The target was a peptidase C39-like domain-containing protein from Erysipelotrichales.

Target sequence: MARVLNSYLFPGTSIPSADEPGYHVQTLSPDDHTQDASDTFSRRCVQNIDDGYPVFAAVDLNALYPALAHANHMVIVIGYEKNKDQITSYYIIDPYPPVQDEVHRGLKQFTAQELVRAILVNEEPAYIW

Starting minibinder: MTPEEMGEEYFKKRKKLIKSFFKSKGADFEKMKKSIKNALIMLAIIFKESGELEAFDNLFDKN

Co-folded model of the target and the binder:
Amino acid sequence: MARVLNSYLFPGTSIPSADEPGYHVQTLSPDDHTQDASDTFSRRCVQNIDDGYPVFAAVDLNALYPALAHANHMVIVIGYEKNKDQITSYYIIDPYPPVQDEVHRGLKQFTAQELVRAILVNEEPAYIW
Amino acid sequence: MTPEEMGEEYFKKRKKLIKSFFKSKGADFEKMKKSIKNALIMLAIIFKESGELEAFDNLFDKN
Repeated sequence: MARVLNSYLFPGTSIPSADEPGYHVQTLSPDDHTQDASDTFSRRCVQNIDDGYPVFAAVDLNALYPALAHANHMVIVIGYEKNKDQITSYYIIDPYPPVQDEVHRGLKQFTAQELVRAILVNEEPAYIW
Repeated sequence: MTPEEMGEEYFKKRKKLIKSFFKSKGADFEKMKKSIKNALIMLAIIFKESGELEAFDNLFDKN
């Protein structure tokens, strides 16, 4: 996914190092320190979104929508709310038609804890920033 | 039509719905406008590369 996005948006870039422009991949372990993972994700979301670049997160579908099965799912983080220096919630676009409602379609809001948990409990935890 | 044009066209077509969502949350749409537009452009790229471009045209559609 990052390589595809970079080929369109940053020609000549495949997977940059963290200091280079373009989309980066972060993989996670279920055993990672949750607070460290949350803090890193938060900082990267603020940086990306403030620059106009959404973050793509792989999540457990069931963790966001308890009525649905466990599945490796993708959502797009397009905004956040914060209180002081702490993100309290994220705004996302969910392109999966079964979770879209009649009023706002795939636009959703989740607490920071809900979204980060959904990333960490996924069978292949990762995000693209 | 390029993915950039598709994403921008889709954003323009859906702008009222997007504004309505952020109004319902008491949130600042203008602060998030650029990332939303870019998200739609990037979705168009992804759907094009996966051969699912027809699904992108129906994104945010009721049907």

All structures and outcomes here were computed, and none was measured in an experiment.

The first candidate paired binder swaps F22D and L43I. F22 had rested on the target's I78 and Y91, and L43 on its I76. The pair was predicted to destabilize the complex severely. I43 still reached I76, but D22 had no stable partner, and binder S20 lost its hydrogen bond to target H104. Putting a charge against a hydrophobic patch was the likely cost.

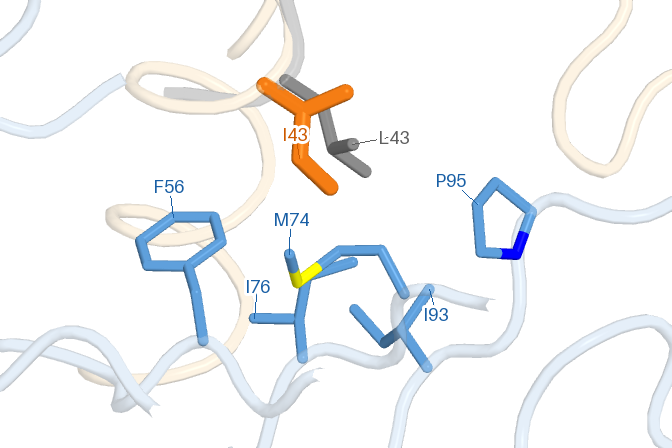
L43I near target I76, I93 and P95, with the old side chain gray, the new one orange and target residues blue. Here and below, any dashes link polar atoms that lie close in one sampled model; the discussion ignores those that don't recur across predictions.

Next came I18V and F60Y. I18 had touched target L107, while F60 lay against target I93, R105 and G106, its backbone bonding to R105. This variant was predicted to bind worse. V18 kept its contact, whereas Y60 only grazed I93, suggesting that the added hydroxyl fitted poorly there.

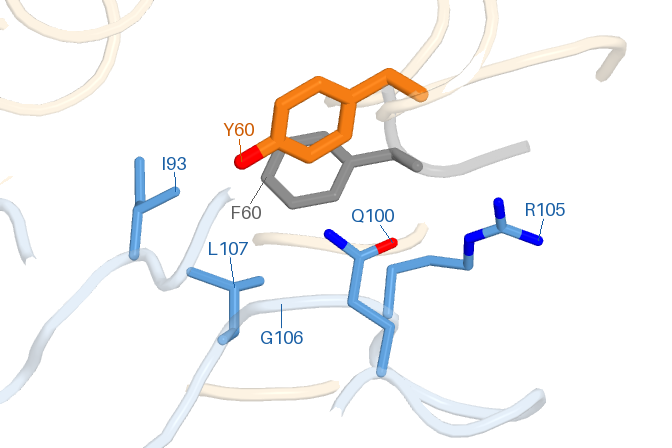
F60Y beside target I93, R105 and G106.

F22Y, I46F and K62N went in together. F22 had covered target I78 and Y91, I46 had met target M1, L5 and F56, and K62 had skimmed target E102 and R105. Predicted affinity sank below the baseline. N62 gained a hydrogen bond to the E102 backbone, but Y22 left I78 and F46 retained only M1. The bulkier side chains probably gave up more packing than that bond repaid.

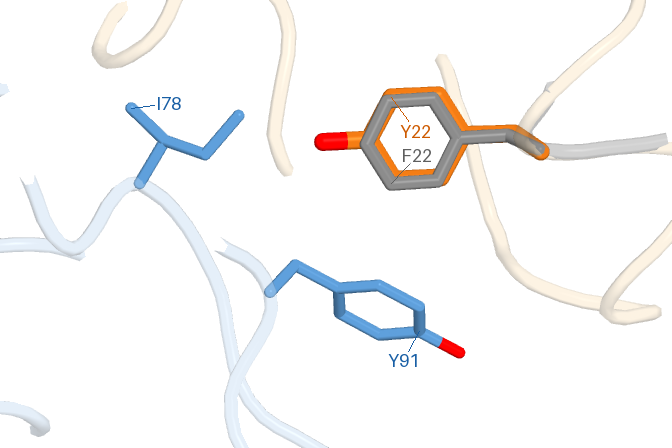
F22Y with target I78 and Y91.

K34Q and K62E replaced a lysine resting on target G52 and the one near target E102 and R105. The modelled complex was about as stable as before, so neither was kept. Q34 still met G52, E62 made no lasting contact, and binder F60 lost its backbone bond to R105. Neither lysine seemed essential.

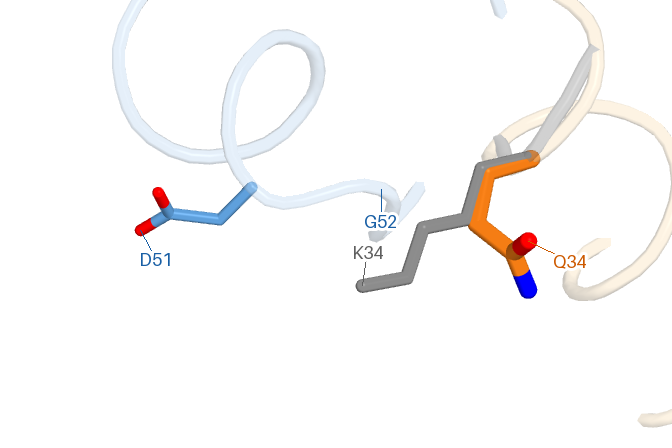
K34Q next to target D51 and G52.

Another candidate combined A27G, S35A and A39S. On the target, A27 had touched Y91, A39 had touched P54, and S35 had met G52 and I78, hydrogen-bonding to the I78 backbone. Predicted binding was essentially no different, and the baseline stayed. G27 drew back from Y91, S39 kept P54, and A35 sat on target I49 and G52 without the serine's bond. A new hydrogen bond from binder K31 to target Y80 may have offset the losses.

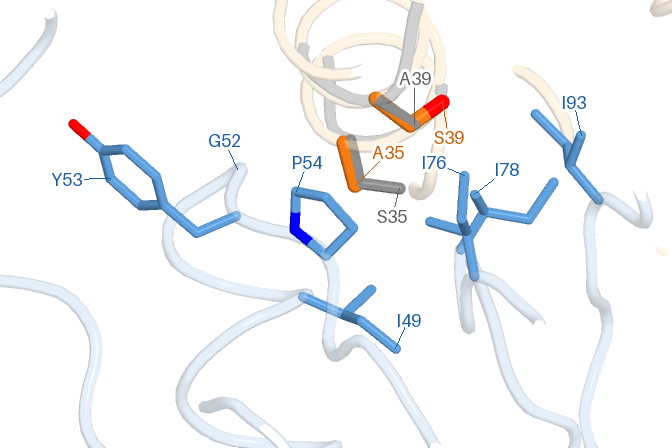
S35A and A39S among target I49, G52, P54 and I78.

S20H, S24I and S35G followed. S20 had hydrogen-bonded to target H104, S24 had brushed it, and S35 had held target G52 and I78. Computed affinity fell below the baseline. H20 and I24 hardly reached H104, and G35 lost I78. Since alanine had been tolerated at 35, glycine may have removed useful packing or loosened the helix, though the histidine could also have hurt.

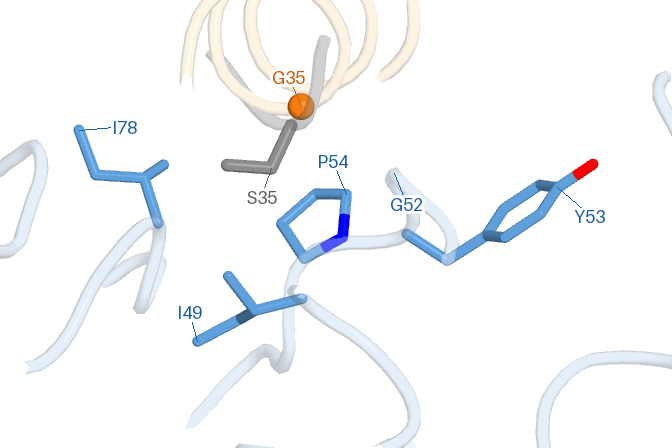
S35G near target G52, P54 and I78.

F21L, A27S and E49M were tried next. F21 had spanned target Y91, H104, L107 and K108, A27 had met Y91, and E49 had touched target V4 and hydrogen-bonded to target Y8. The prediction was a less stable complex. L21 reached only H104 and L107, S27 kept Y91, and M49 retained just V4. Binder L17 and I18 also lost their contacts, so the large ring at 21 may have helped seat the first helix.

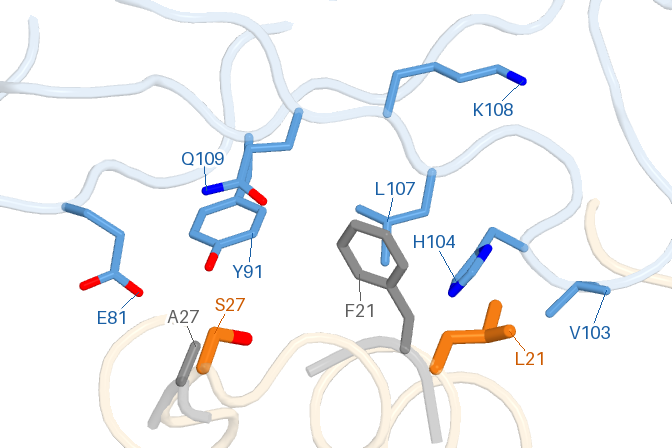
F21L and A27S with target Y91, H104, L107 and K108.

L17H and A27K changed a leucine lying on target H104 and R105 and the alanine beside target Y91. The modelled interface bound worse. K27 formed a salt bridge with target E81, but H17 made only glancing contacts, and binder R14 came close to the similarly charged R105. Lost packing and repulsion plausibly outweighed the salt bridge.

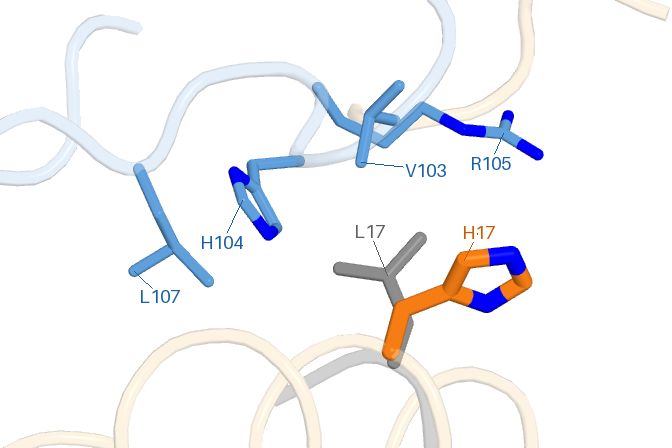
L17H beside target V103, H104 and R105.

Then came M32Y, S35A and D61A. M32 had rested on target G79 and Y91, S35 on target G52 and I78, and D61 had no regular partner. Predicted affinity rose, and this candidate became the baseline. Y32 kept the methionine's contacts, added target I49 and Y80, and hydrogen-bonded to the Y80 backbone. A35 also reached I49, and the A61 backbone bonded to target R105. Tyrosine's broad ring and polar tip seemed well suited to that strand, although no candidate isolated its contribution.

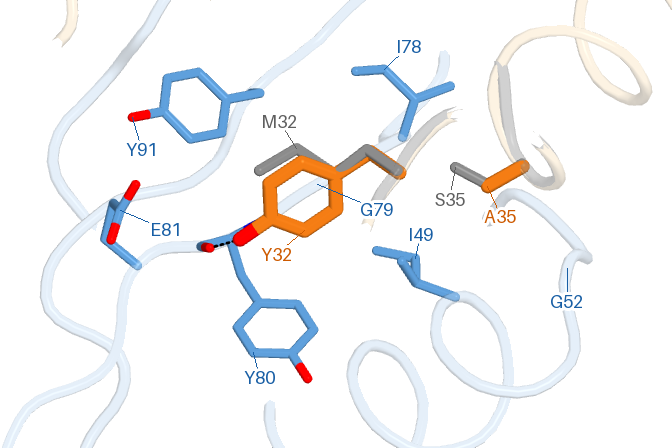
M32Y and S35A among target I49, G52, G79, Y80 and Y91.

On that background, Y10L and A27G altered a tyrosine with no consistent target contact and the alanine on target Y91. They were predicted to stabilize the complex, and both were carried forward. L10 stayed off the target, G27 only skirted it, and binder K31 gained a hydrogen bond to target Y80 while other contacts disappeared. The contacts did not clearly explain the gain.

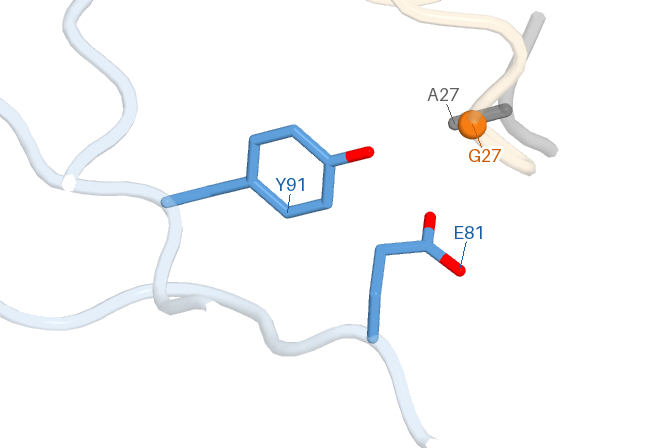
A27G near target E81 and Y91.

I36W and F60D replaced an isoleucine on target I78 and the phenylalanine on target I93, R105 and G106. This variant was expected to bind far worse. W36 extended to target I93 and L107, but D60 offered only a backbone bond to R105, and binder F22 lost I78. Aspartate probably stripped the tail of a hydrophobic anchor, and tryptophan may have crowded F22.

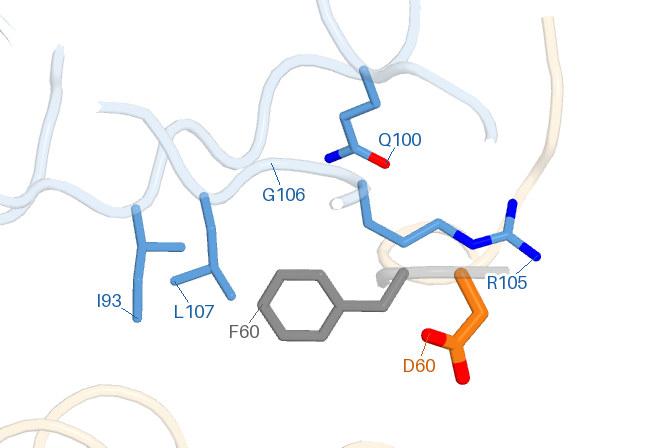
F60D with target I93, R105 and G106.

F60L and K62P changed that same phenylalanine and a lysine that only grazed target R105. Computed affinity climbed, making this the new baseline. L60 settled on target G106 and L107, P62 remained peripheral, and the backbone of binder F21 regained a hydrogen bond to target H104. Leucine preserved the nonpolar character, and proline may have stiffened the tail, but their effects could not be separated.

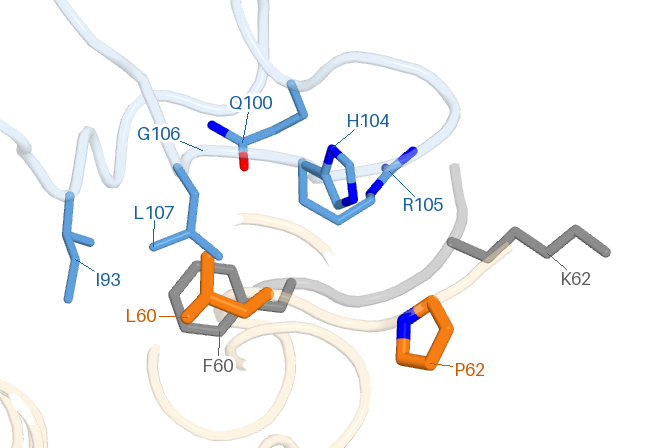
F60L and K62P near target R105, G106 and L107.

K34Q returned with A61V. K34 had leaned on target G52, and A61 had bonded through its backbone to target R105. Predicted stability was roughly unchanged, and the baseline stood. Both interactions survived, probably because neither required a particular side chain.

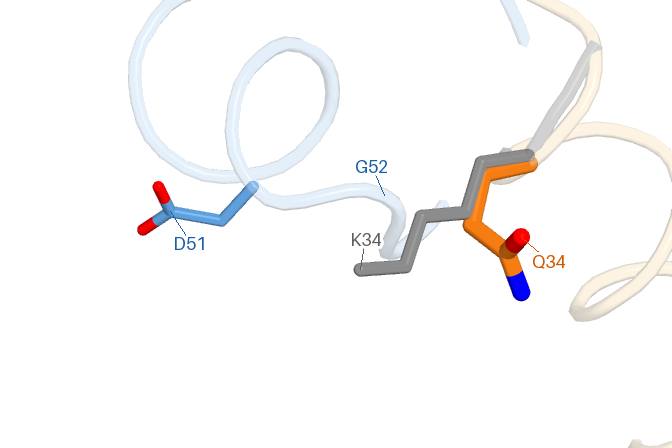
K34Q alongside target D51 and G52.

F21Y, Y32V and L60D came as a set. On the target, F21 had covered Y91, H104, L107 and K108, Y32 had engaged I49, G79, Y80 and Y91, and L60 had met G106 and L107. Modelled binding was far worse. Y21 added a hydrogen bond to the target's Q109 backbone, but V32 scarcely reached the surface and D60 had no lasting contact. Lost packing at 32 and 60 was the likeliest cause.

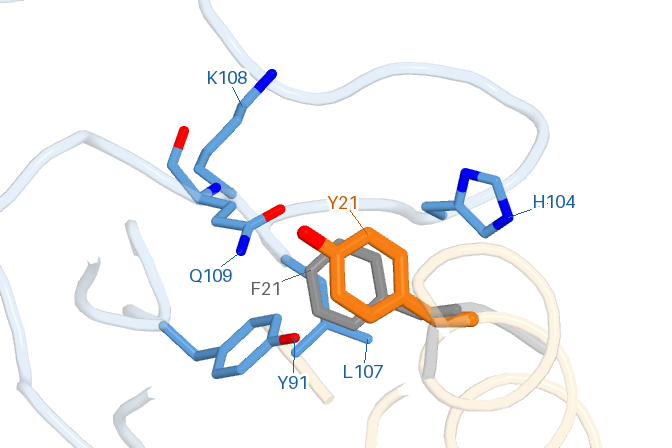
F21Y among target Y91, H104, L107 and Q109.

M42D and A61S were next. M42 had nestled among target L5, L9, Y23, Y53, P54 and F56, while A61 had its backbone bond to target R105. Predicted affinity stayed about level with the baseline, and the swaps were not adopted. D42 retained L5, Y23 and F56 and hydrogen-bonded to Y23, and S61 kept the backbone bond. The new bond, with binder A35 and N38 now touching Y53, may have compensated for the lost methionine.

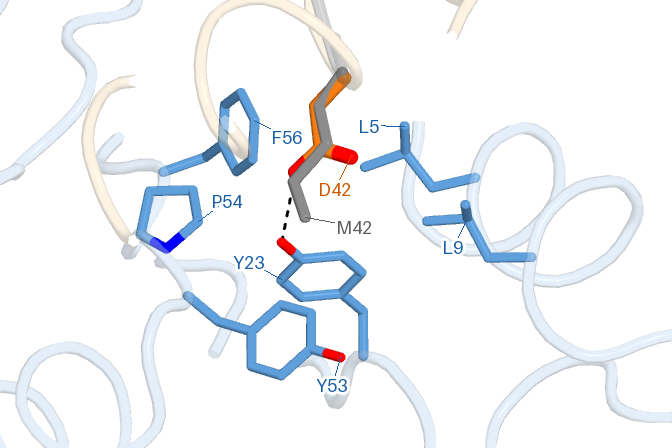
M42D with target L5, L9, Y23, Y53, P54 and F56.

F21Y, F22Y and K34I altered the ring spanning target Y91, H104, L107 and K108, its neighbor on target I78 and Y91, and the lysine on target G52. Together they destabilized the computed complex. Y21 bonded to the target backbone at K108 and Q109, but Y22 lost I78, I34 nearly left G52, and binder L17, I18 and S20 lost contacts. As with the earlier F22Y, a hydroxyl seemed to disturb packing against I78.

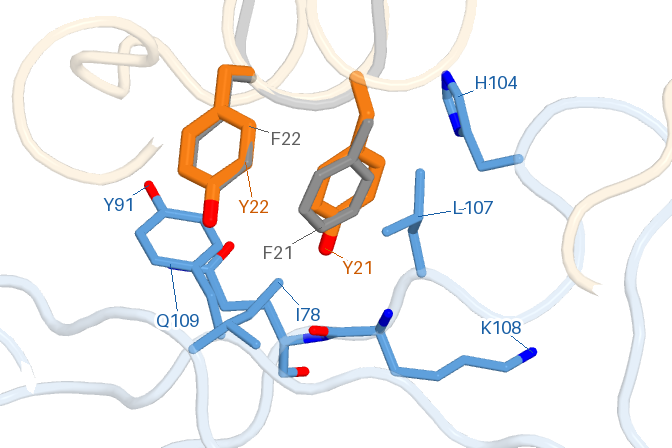
F21Y and F22Y near target I78, Y91, K108 and Q109.

F22K and P62Q replaced the phenylalanine on target I78 and Y91 and the proline skimming target R105. The interface was predicted to bind far worse. Q62 gained a backbone bond to R105, but K22 found no stable partner, and binder Y32 lost Y91. Taken with F22D, this suggested that the patch rejected either charge.

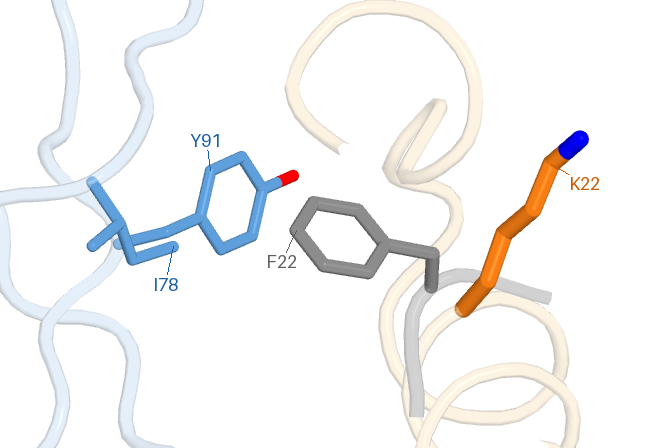
F22K beside target I78 and Y91.

The best design overall carried Y10L, A27G, M32Y, S35A, F60L, D61A and K62P. It was predicted to bind far better than the start, with a confidently modelled interface.

Final sequence: MTPEEMGEELFKKRKKLIKSFFKSKGGDFEKYKKAIKNALIMLAIIFKESGELEAFDNLLAPN

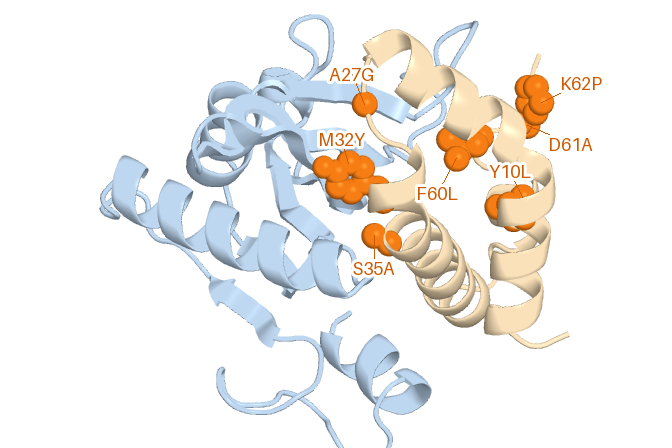
The whole final complex, with the target pale blue, the binder pale orange and side chains that differ from the start as orange spheres.

The predictions favored a binder that covered the target's strands with large, mostly nonpolar side chains: F21 across target Y91, H104, L107 and K108, F22 on target I78 and Y91, and Y32 reaching target I49 and the Y80 backbone. They also favored leucine at binder position 60 against target G106 and L107, and accepted small residues at 27 and 35. Binder M42 and I46 covered the patch around target L5 and F56, although 42 tolerated an aspartate that bonded to target Y23. Binder positions 34 and 61 allowed some variety.

Because swaps always came in groups, the cautions were inferences. The predictions went most strongly against candidates with a charge at 22 or aspartate at 60. They also disfavored those with tyrosine at 21, 22 or 60, smaller residues at 21 or 32, histidine at 17, glycine at 35 or phenylalanine at 46. New hydrogen bonds and salt bridges seldom made up for lost hydrophobic packing.